The target was a DUF305 domain-containing protein from Alphaproteobacteria.

Target sequence: MKAIAILAASAAMFAAPALAQQSGAQQQGPASMQHGQMAKQDYMKGMQDMHQKMMSANDADPDRAWALKMIEHHRGGIAMSDAVLKHGDDVEAKQMAQKSAEMQRKEIAELQAWLDKHGGRTPKP

Starting antibody Fv, numbered sequentially along its heavy (H:) and light (L:) chains: VH: DVQLQESGPGLVKPSQSLSLTCSVTGYSDDNVHLWNWIRQFPGNKLEWMGYIFLSGFKRYNPSLKNRVSITRDTSKNQFFLKLNSVTAEDTARYYCTREDIYIYYWGQGTLVTVSA VL: DIVMTQSQKFMSTSVGDRVSITCKASQNIGHFLAWYQQKPGQSPKLLIYSASNRHTGVPDRFTGSGSGTDFTLTINNMKSEDLADYFCQQYFDFPYTFGAGTKLELK

Here is the predicted structure of the unmutated complex.
């Protein structure tokens, strides 16, 4: 949901800091804003860690490189699921995030088992 | 490296709650690890009771019909099992485990007897 | 729940034998299958993961095979230290479930 659209709808024409006054009509409290900021930090950290690890997951064999990178991609996906499970409050979103995290763990298991039969889990750039 | 040890009362009366602690050493945080409770009944049957993730979210075996609660204390590297309204059928050896992707690290297990 | 069936509770064997322990899943679980060894007074010990991958330090006389619904743990050249209970476990879906176990005994 765009904060500007909500802020515009609740931008009462009279108040000093427009953002705070706009948010009041949408039942946004200080605790809700704090959780949103903490979730943003967790998403950013998870995405940055994933990007760095995917970039460094190199192998001369393209099949192995793909597997090594996808493991790191899925770790990042799990980190984002953790963030919404920790900071979110919508039951349906949390259920989707939990199922996604569980599925990505199983895919990591498949990738690791394949690597164990194809030269091991250590990158061979 | 990672070691797990269960502790708690070995004897619990029927209708009360069973409470166990898993103490972890060599712990490192990883968002793929699951922290499980598994019990083994007389006669060797194994039952997975539930897990908790690093972030604190959890899943329980439906067979326990909402009697189970798993929690963690990250400041002490501990996680906990609570089982409510116990009966003699809850007599078992209780294990805590860390699942790295497969269940690899097992505690030694602690015997809990439910008896009057 | 996915039911894991080990049809033989006991198997009599001799040192040097080839022993095969079977496990059947009530639905297709792909290769999401682990085997555990448990000796008296000890915790279960992981032997095989992903149906056929040996865990680190497991002797090569242990082999896992199968996929889908039918799985086998084979012990070639059985040794006295292999006398134990053996459990299969699926990790395809929650709740995780185990077979009832197969105990290897000397003839």
């Amino acid at each position: 949901m765009k904060a500007i659209a909500i802020l515009a709808a609740s931008a009462a024409m009279f108040a000093a800091p427009a953002l705070a006054q706009q948010s009041g009509a949408q039942q946004q409290g200080p605790a809700s804003m704090q959780h949103g900021q903490m979730a943003k930090q967790d998403y950013m950290k998870g995405m940055q860690d994933m990007h760095q690890k995917m970039m460094s997951a190199n192998d001369a064999d393209p099949d192995r490189a793909w597997a090594l990178k996808m493991i790191e991609h899925h770790r990042g996906g799990i980190a984002m699921s953790d963030a919404v499970l920790k900071h979110g409050d919508d039951v349906e979103a949390k259920q989707m995030a939990q199922k996604s995290a569980e599925m990505q763990r199983k895919e990591i298991a498949e990738l690791q088992a394949w690597l164990d039969k194809h030269g091991g889990r250590t990158p061979k750039p | 490296d990672v070691q797990l040890q269960e502790s708690g009362p070995g004897l619990v009366k029927p209708s009360q709650s069973l409470s166990l602690t898993c103490s972890v050493t060599g712990y490192s945080d990883d968002n793929v690890h699951l922290w499980n409770w598994i019990r083994q009944f007389p006669g060797n049957k194994l039952e997975w009771m539930g897990y908790i993730f690093l972030s604190g979210f959890k899943r329980y075996n439906p067979s326990l019909k909402n009697r189970v609660s798993i929690t963690r204390d990250t400041s002490k590297n501990q996680f906990f099992l609570k089982l409510n309204s116990v009966t003699a059928e809850d007599t078992a050896r209780y294990y805590c485990t860390r699942e790295d992707i497969y269940i690899y690290y097992w505690g030694q297990g602690t015997l809990v007897t439910v008896s009057a | 729940d996915i039911v894991m069936t080990q049809s033989q509770k006991f198997m009599s064997t001799s040192v040097g034998d080839r022993v095969s322990i079977t496990c059947k899943a009530s639905q297709n679980i792909g290769h999401f299958l682990a085997w555990y060894q448990q000796k008296p007074g000890q915790s279960p010990k992981l032997l095989i993961y992903s149906a056929s991958n040996r865990h680190t330090g497991v002797p090569d006389r242990f082999t896992g095979s199968g996929s889908g619904t039918d799985f086998t743990l084979t012990i070639n050249n059985m040794k006295s230290e292999d006398l134990a209970d053996y459990f299969c476990q699926q990790y395809f879906d929650f709740p995780y479930t185990f077979g009832a176990g197969t105990k290897l005994e000397l003839k």

All structures and effects on binding described here were computed by a structure prediction model, and none was measured at the bench.

## Variant 1: H:Y102S

H:Y102S, in CDR-H3, scored above the starting design and became the parent sequence. H:Tyr102 had rested against the target's Ala109 and hydrogen-bonded to its backbone, whereas the serine bonded to target Arg121. Elsewhere, H:Phe57 gained contact with target Ser81 and Ala97, and H:Glu99 with target Arg105, so the smaller residue may have let the Fv settle more closely.

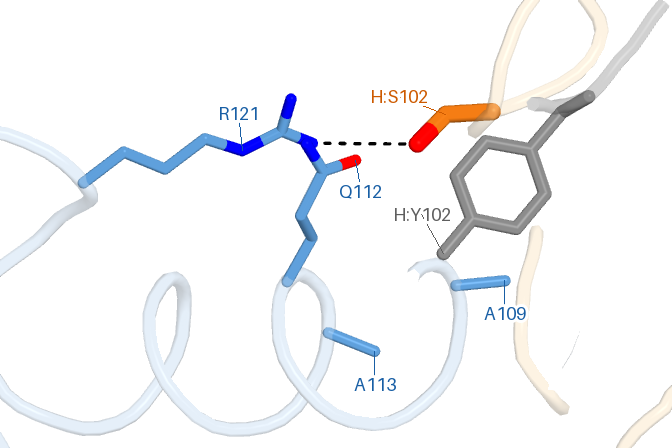
H:Y102S near target Ala109 and Arg121, with the old side chain gray, the new one orange and target residues blue. Only one of the repeated predictions is pictured each time, with dashes for its possible hydrogen bonds; only those that persist from model to model count as bonds in the text.

## Variant 2: L:G30R

With L:G30R in CDR-L1, the Fv was predicted to bind better, and the mutation was kept. The glycine had made no stable contact, but the long, positive arginine reached target Glu110 to form a salt bridge. That apparently outweighed a lost hydrogen bond between L:Ser52 and target Lys117.

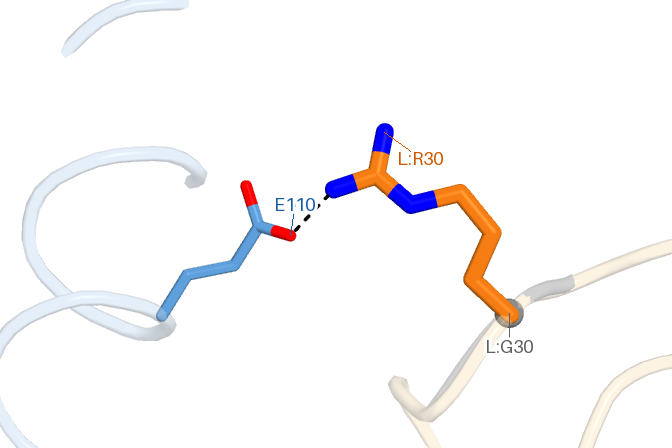
L:G30R beside target Glu110.

## Variant 3: H:V32Y/H:E99W

H:V32Y/H:E99W scored far below the parent sequence. In CDR-H1, the tyrosine preserved the valine's contacts with target Arg75, Ile78 and Arg105. In CDR-H3, the tryptophan retained a backbone hydrogen bond to Arg105 but gave up the glutamate's salt bridge, and H:Asp30 also lost its bridge to Arg75. Replacing an acid with a bulky ring beside an arginine seemed the likelier problem, though neither mutation was tried alone.

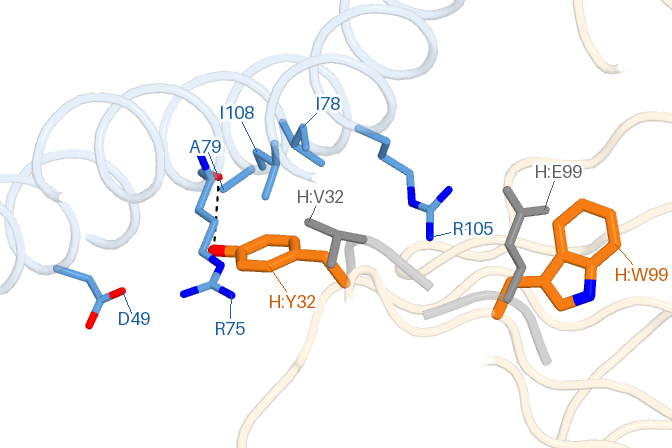
H:V32Y/H:E99W with target Arg75, Ile78 and Arg105.

## Variant 4: H:E99Y/L:R30N

H:E99Y/L:R30N was a much poorer predicted binder, and it could not be placed reliably on the target. In the parent sequence, H:Glu99 had paired with target Arg105 and L:Arg30 with target Glu110. Neutral replacements could not form those salt bridges, which plausibly contributed to the drop.

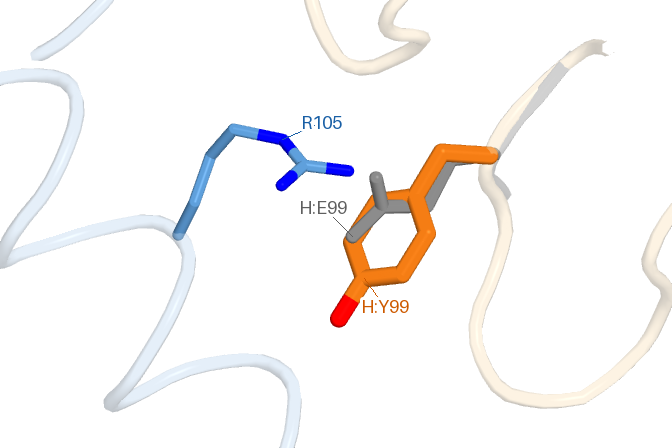
H:E99Y beside target Arg105, with the variant superimposed on the parent's pose.

## Variant 5: H:F57L/L:F92Y

The pair H:F57L/L:F92Y was predicted to bind worse. In CDR-H2, H:Phe57 had spanned target Ser81, Leu85, Ala97 and Gln98, while leucine reached only Leu85 and Gln98. In CDR-L3, the tyrosine kept the backbone hydrogen bond to target Lys106 but no longer lay against it. Packing thinned at both sites, so either could have been responsible.

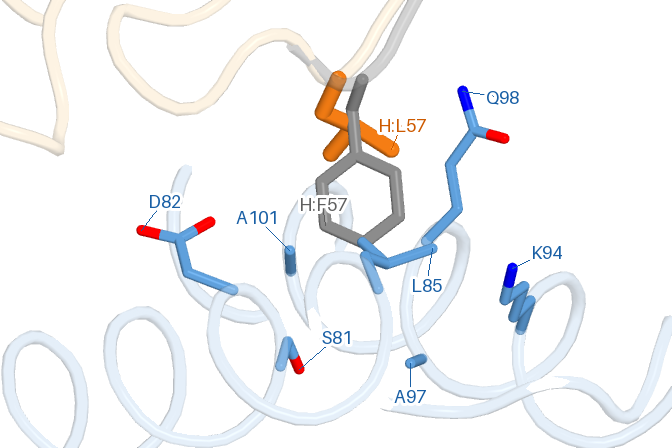
H:F57L among target Ser81, Leu85, Ala97 and Gln98.

## Variant 6: H:Y51N/H:I101W

Combining H:Y51N/H:I101W gave a far poorer predicted binder, whose position on the target was uncertain. H:Tyr51 in CDR-H2 had hydrogen-bonded to target Gln98 and Glu102, and H:Ile101 in CDR-H3 had sat against target Arg105, Ile108, Ala109 and Gln112. Asparagine may have been too short, or tryptophan too large, but their effects could not be separated.

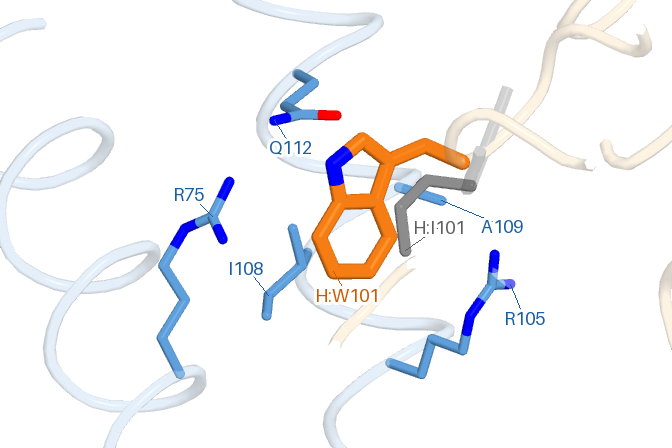
H:I101W with target Arg105, Ile108, Ala109 and Gln112.

## Variant 7: H:L34E/L:F92Y

H:L34E/L:F92Y scored far below the parent sequence and yielded no trustworthy complex. H:Leu34 in CDR-H1 had leaned on target Arg105, and L:Phe92 on target Lys106. Since L:F92Y had accompanied a milder drop in variant 5, suspicion fell on the glutamate. An acid near an arginine can look attractive, but stripping water from a charge is costly unless the pairing geometry is good.

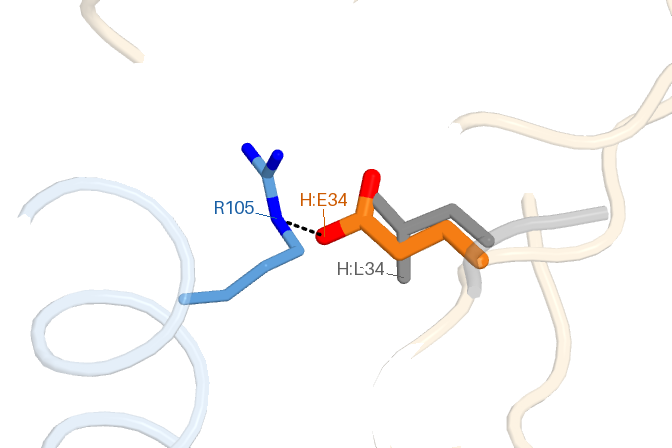
H:L34E beside target Arg105.

## Variant 8: H:F57I

On its own, H:F57I made a poorer predicted binder. Isoleucine held on to target Leu85 and Gln98 and added Asp82, but lost Ser81 and Ala97, just as leucine had. The shared pattern suggested that a flat ring covered this helical surface better than a branched aliphatic chain.

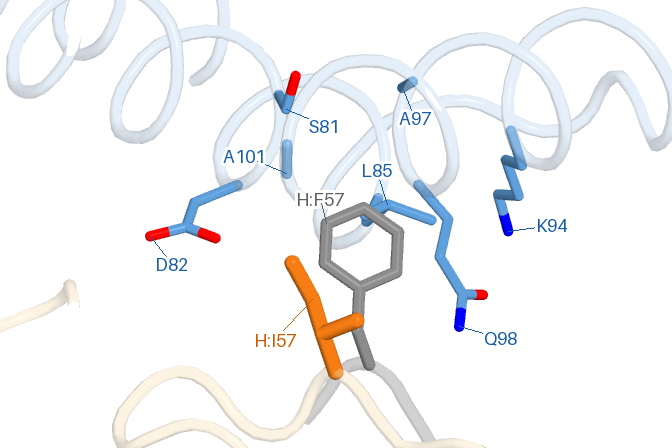
H:F57I among target Ser81, Asp82, Leu85, Ala97 and Gln98.

## Variant 9: L:R30F/L:F94T

The Fv carrying L:R30F/L:F94T was predicted to bind much worse, with no dependable binding geometry. It lacked both the arginine that had paired with target Glu110 and the CDR-L3 ring that had covered target Glu102. Either loss might have mattered.

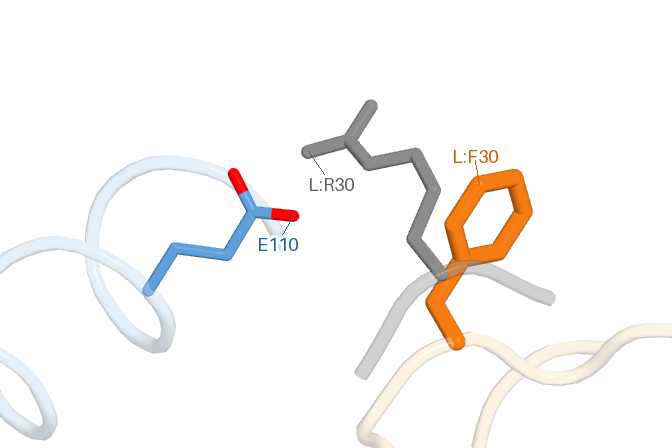
L:R30F beside target Glu110.

## Variant 10: H:V32Q/H:I101F

H:V32Q/H:I101F was a better predicted binder and became the new parent sequence. Glutamine kept the valine's contacts and used its amide to add a hydrogen bond to the backbone of target Arg75. Phenylalanine met target Arg105, Ile108, Ala109 and Gln112 as isoleucine had, but with a broader face. Nearby, H:Phe53 and H:Leu54 gained packing against target Ile78, while H:Asn31 lost its bond to target Asp82. The improvement could have come from either mutation or both.

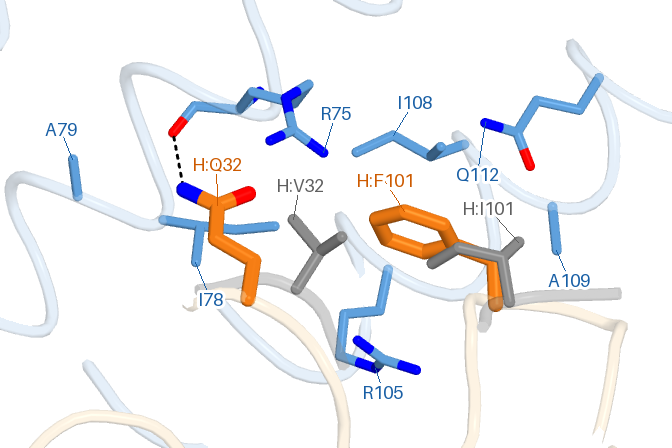
H:V32Q/H:I101F with target Arg75, Ile78, Arg105, Ile108 and Gln112.

## Variant 11: L:Y49N

The framework mutation L:Y49N scored below the new parent sequence. The tyrosine had touched target Ala113 and hydrogen-bonded to target Asp116, whereas asparagine, presumably too short, made no lasting contact. Packing also shifted in CDR-H2, where H:Leu54 came away from target Ile78 and Asp82.

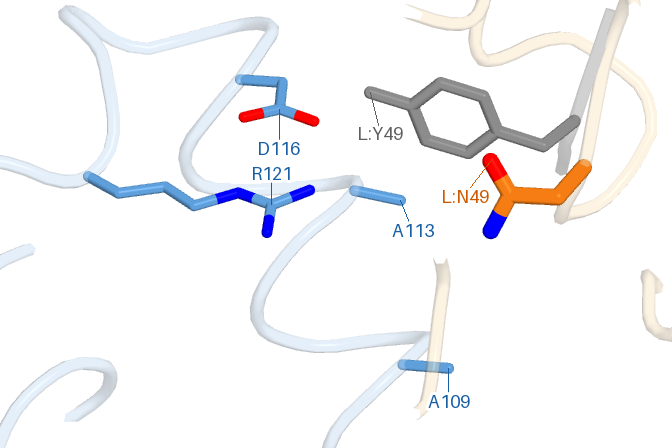
L:Y49N near target Ala113 and Asp116.

## Variant 12: H:L34K

H:L34K was predicted to bind far worse, and no reliable placement emerged. It put a positive charge where leucine had packed against the positive target Arg105. Repulsion was one possible cause, though a general intolerance of charge here would also fit the glutamate in variant 7.

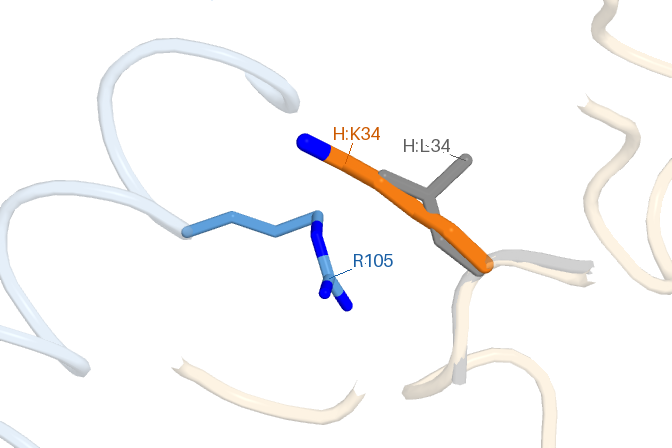
H:L34K beside target Arg105, with the variant superimposed on the parent's pose.

## Variant 13: H:F101Y/L:D93N

H:F101Y/L:D93N scored about level with the parent sequence and was not carried forward. Tyrosine preserved the ring's packing and added a hydrogen bond to target Arg75. In CDR-L3, the asparagine only grazed target Lys106, where the aspartate had made no stable contact. H:Glu99 lost its salt bridge to target Arg105, so gains and losses may have cancelled. This also hinted that the steep drops in variants 3 and 4 involved more than that bridge.

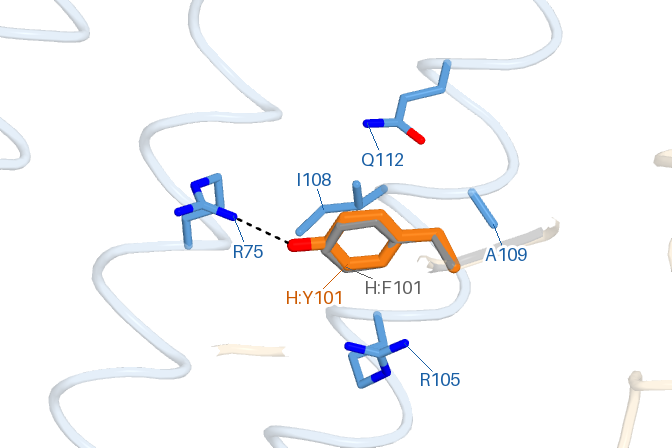
H:F101Y with target Arg75, Arg105, Ile108 and Gln112.

## Variant 14: H:F101V

A poorer predicted binder resulted from H:F101V. Valine still touched target Ile108, Ala109 and Gln112 but, unlike phenylalanine, fell short of Arg105. The salt bridge from H:Asp30 to target Arg75 also disappeared. The small side chain probably left the site underfilled.

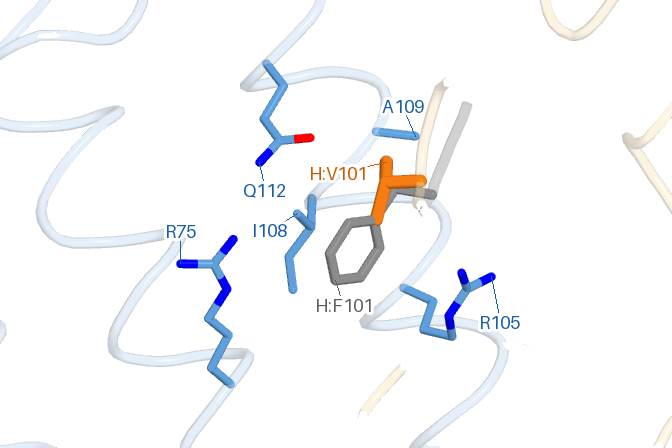
H:F101V with target Arg105, Ile108, Ala109 and Gln112.

## Variant 15: H:Q32Y/H:L34D

With H:Q32Y/H:L34D, the design scored far below the parent sequence, and its orientation on the target was unresolved. It removed both the amide that had bonded to the backbone of target Arg75 and the leucine lying against target Arg105. The result fitted an aversion to charge at H:34, although H:Tyr32 had also been present in variant 3 and could not be cleared.

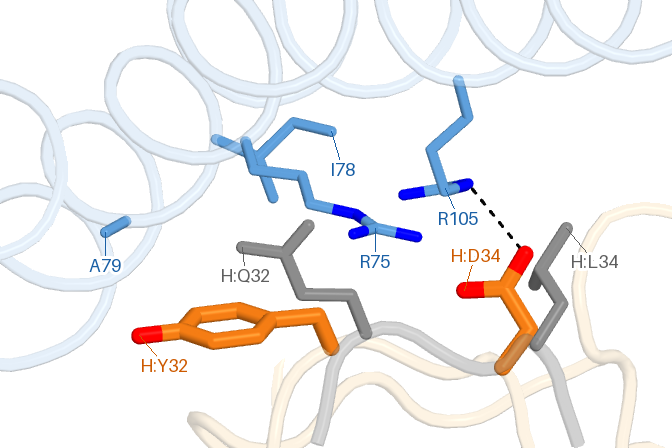
H:Q32Y/H:L34D with target Arg75, Ile78 and Arg105.

## Variant 16: H:F101Q

H:F101Q was predicted to bind worse. Glutamine kept contact with target Arg105, Ile108 and Ala109 but lost Gln112, and H:Asp30 again parted from target Arg75. Taken with the valine result, this suggested that a flexible polar chain covered the patch no more completely than a short hydrophobic one.

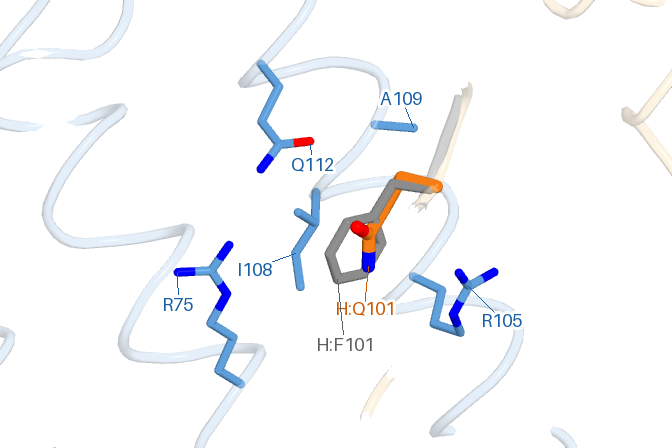
H:F101Q with target Arg105, Ile108, Ala109 and Gln112.

## The final design

The best design was variant 10, which carried H:V32Q/H:I101F/H:Y102S/L:G30R. It scored far above the starting Fv, and its interface was predicted with confidence.

Final sequence: VH: DVQLQESGPGLVKPSQSLSLTCSVTGYSDDNQHLWNWIRQFPGNKLEWMGYIFLSGFKRYNPSLKNRVSITRDTSKNQFFLKLNSVTAEDTARYYCTREDFSIYYWGQGTLVTVSA VL: DIVMTQSQKFMSTSVGDRVSITCKASQNIRHFLAWYQQKPGQSPKLLIYSASNRHTGVPDRFTGSGSGTDFTLTINNMKSEDLADYFCQQYFDFPYTFGAGTKLELK

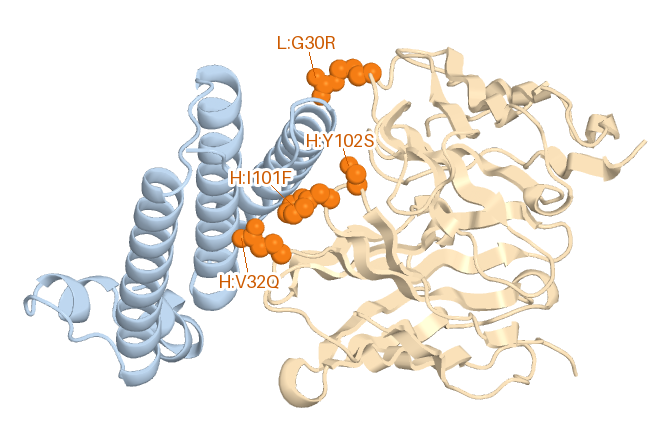
The final complex, with the target pale blue, the binder pale orange and side chains that differ from the start as orange spheres.

## What the predictions favored

The predictions favored a binder built around target Arg105, with hydrophobic H:Leu34, acidic H:Glu99 and a phenyl-sized ring at H:101 all against it. On either side, they preferred aromatics lying along the helices: H:Phe57 over target Ser81, Leu85, Ala97 and Gln98, and L:Tyr49 at target Ala113 and Asp116. A long positive side chain at L:30, facing target Glu110, helped, as did a small polar one at H:102. Support for H:Glu99, for H:Gln32 at target Arg75, and for H:Tyr51 and L:Phe94 at target Glu102 came only from paired mutations and was less certain.

The predictions argued against charge at H:34, branched aliphatics at H:57, valine or glutamine at H:101 and a short side chain at L:49. Bulky aromatics at H:99 also looked best avoided, though they were never tried alone.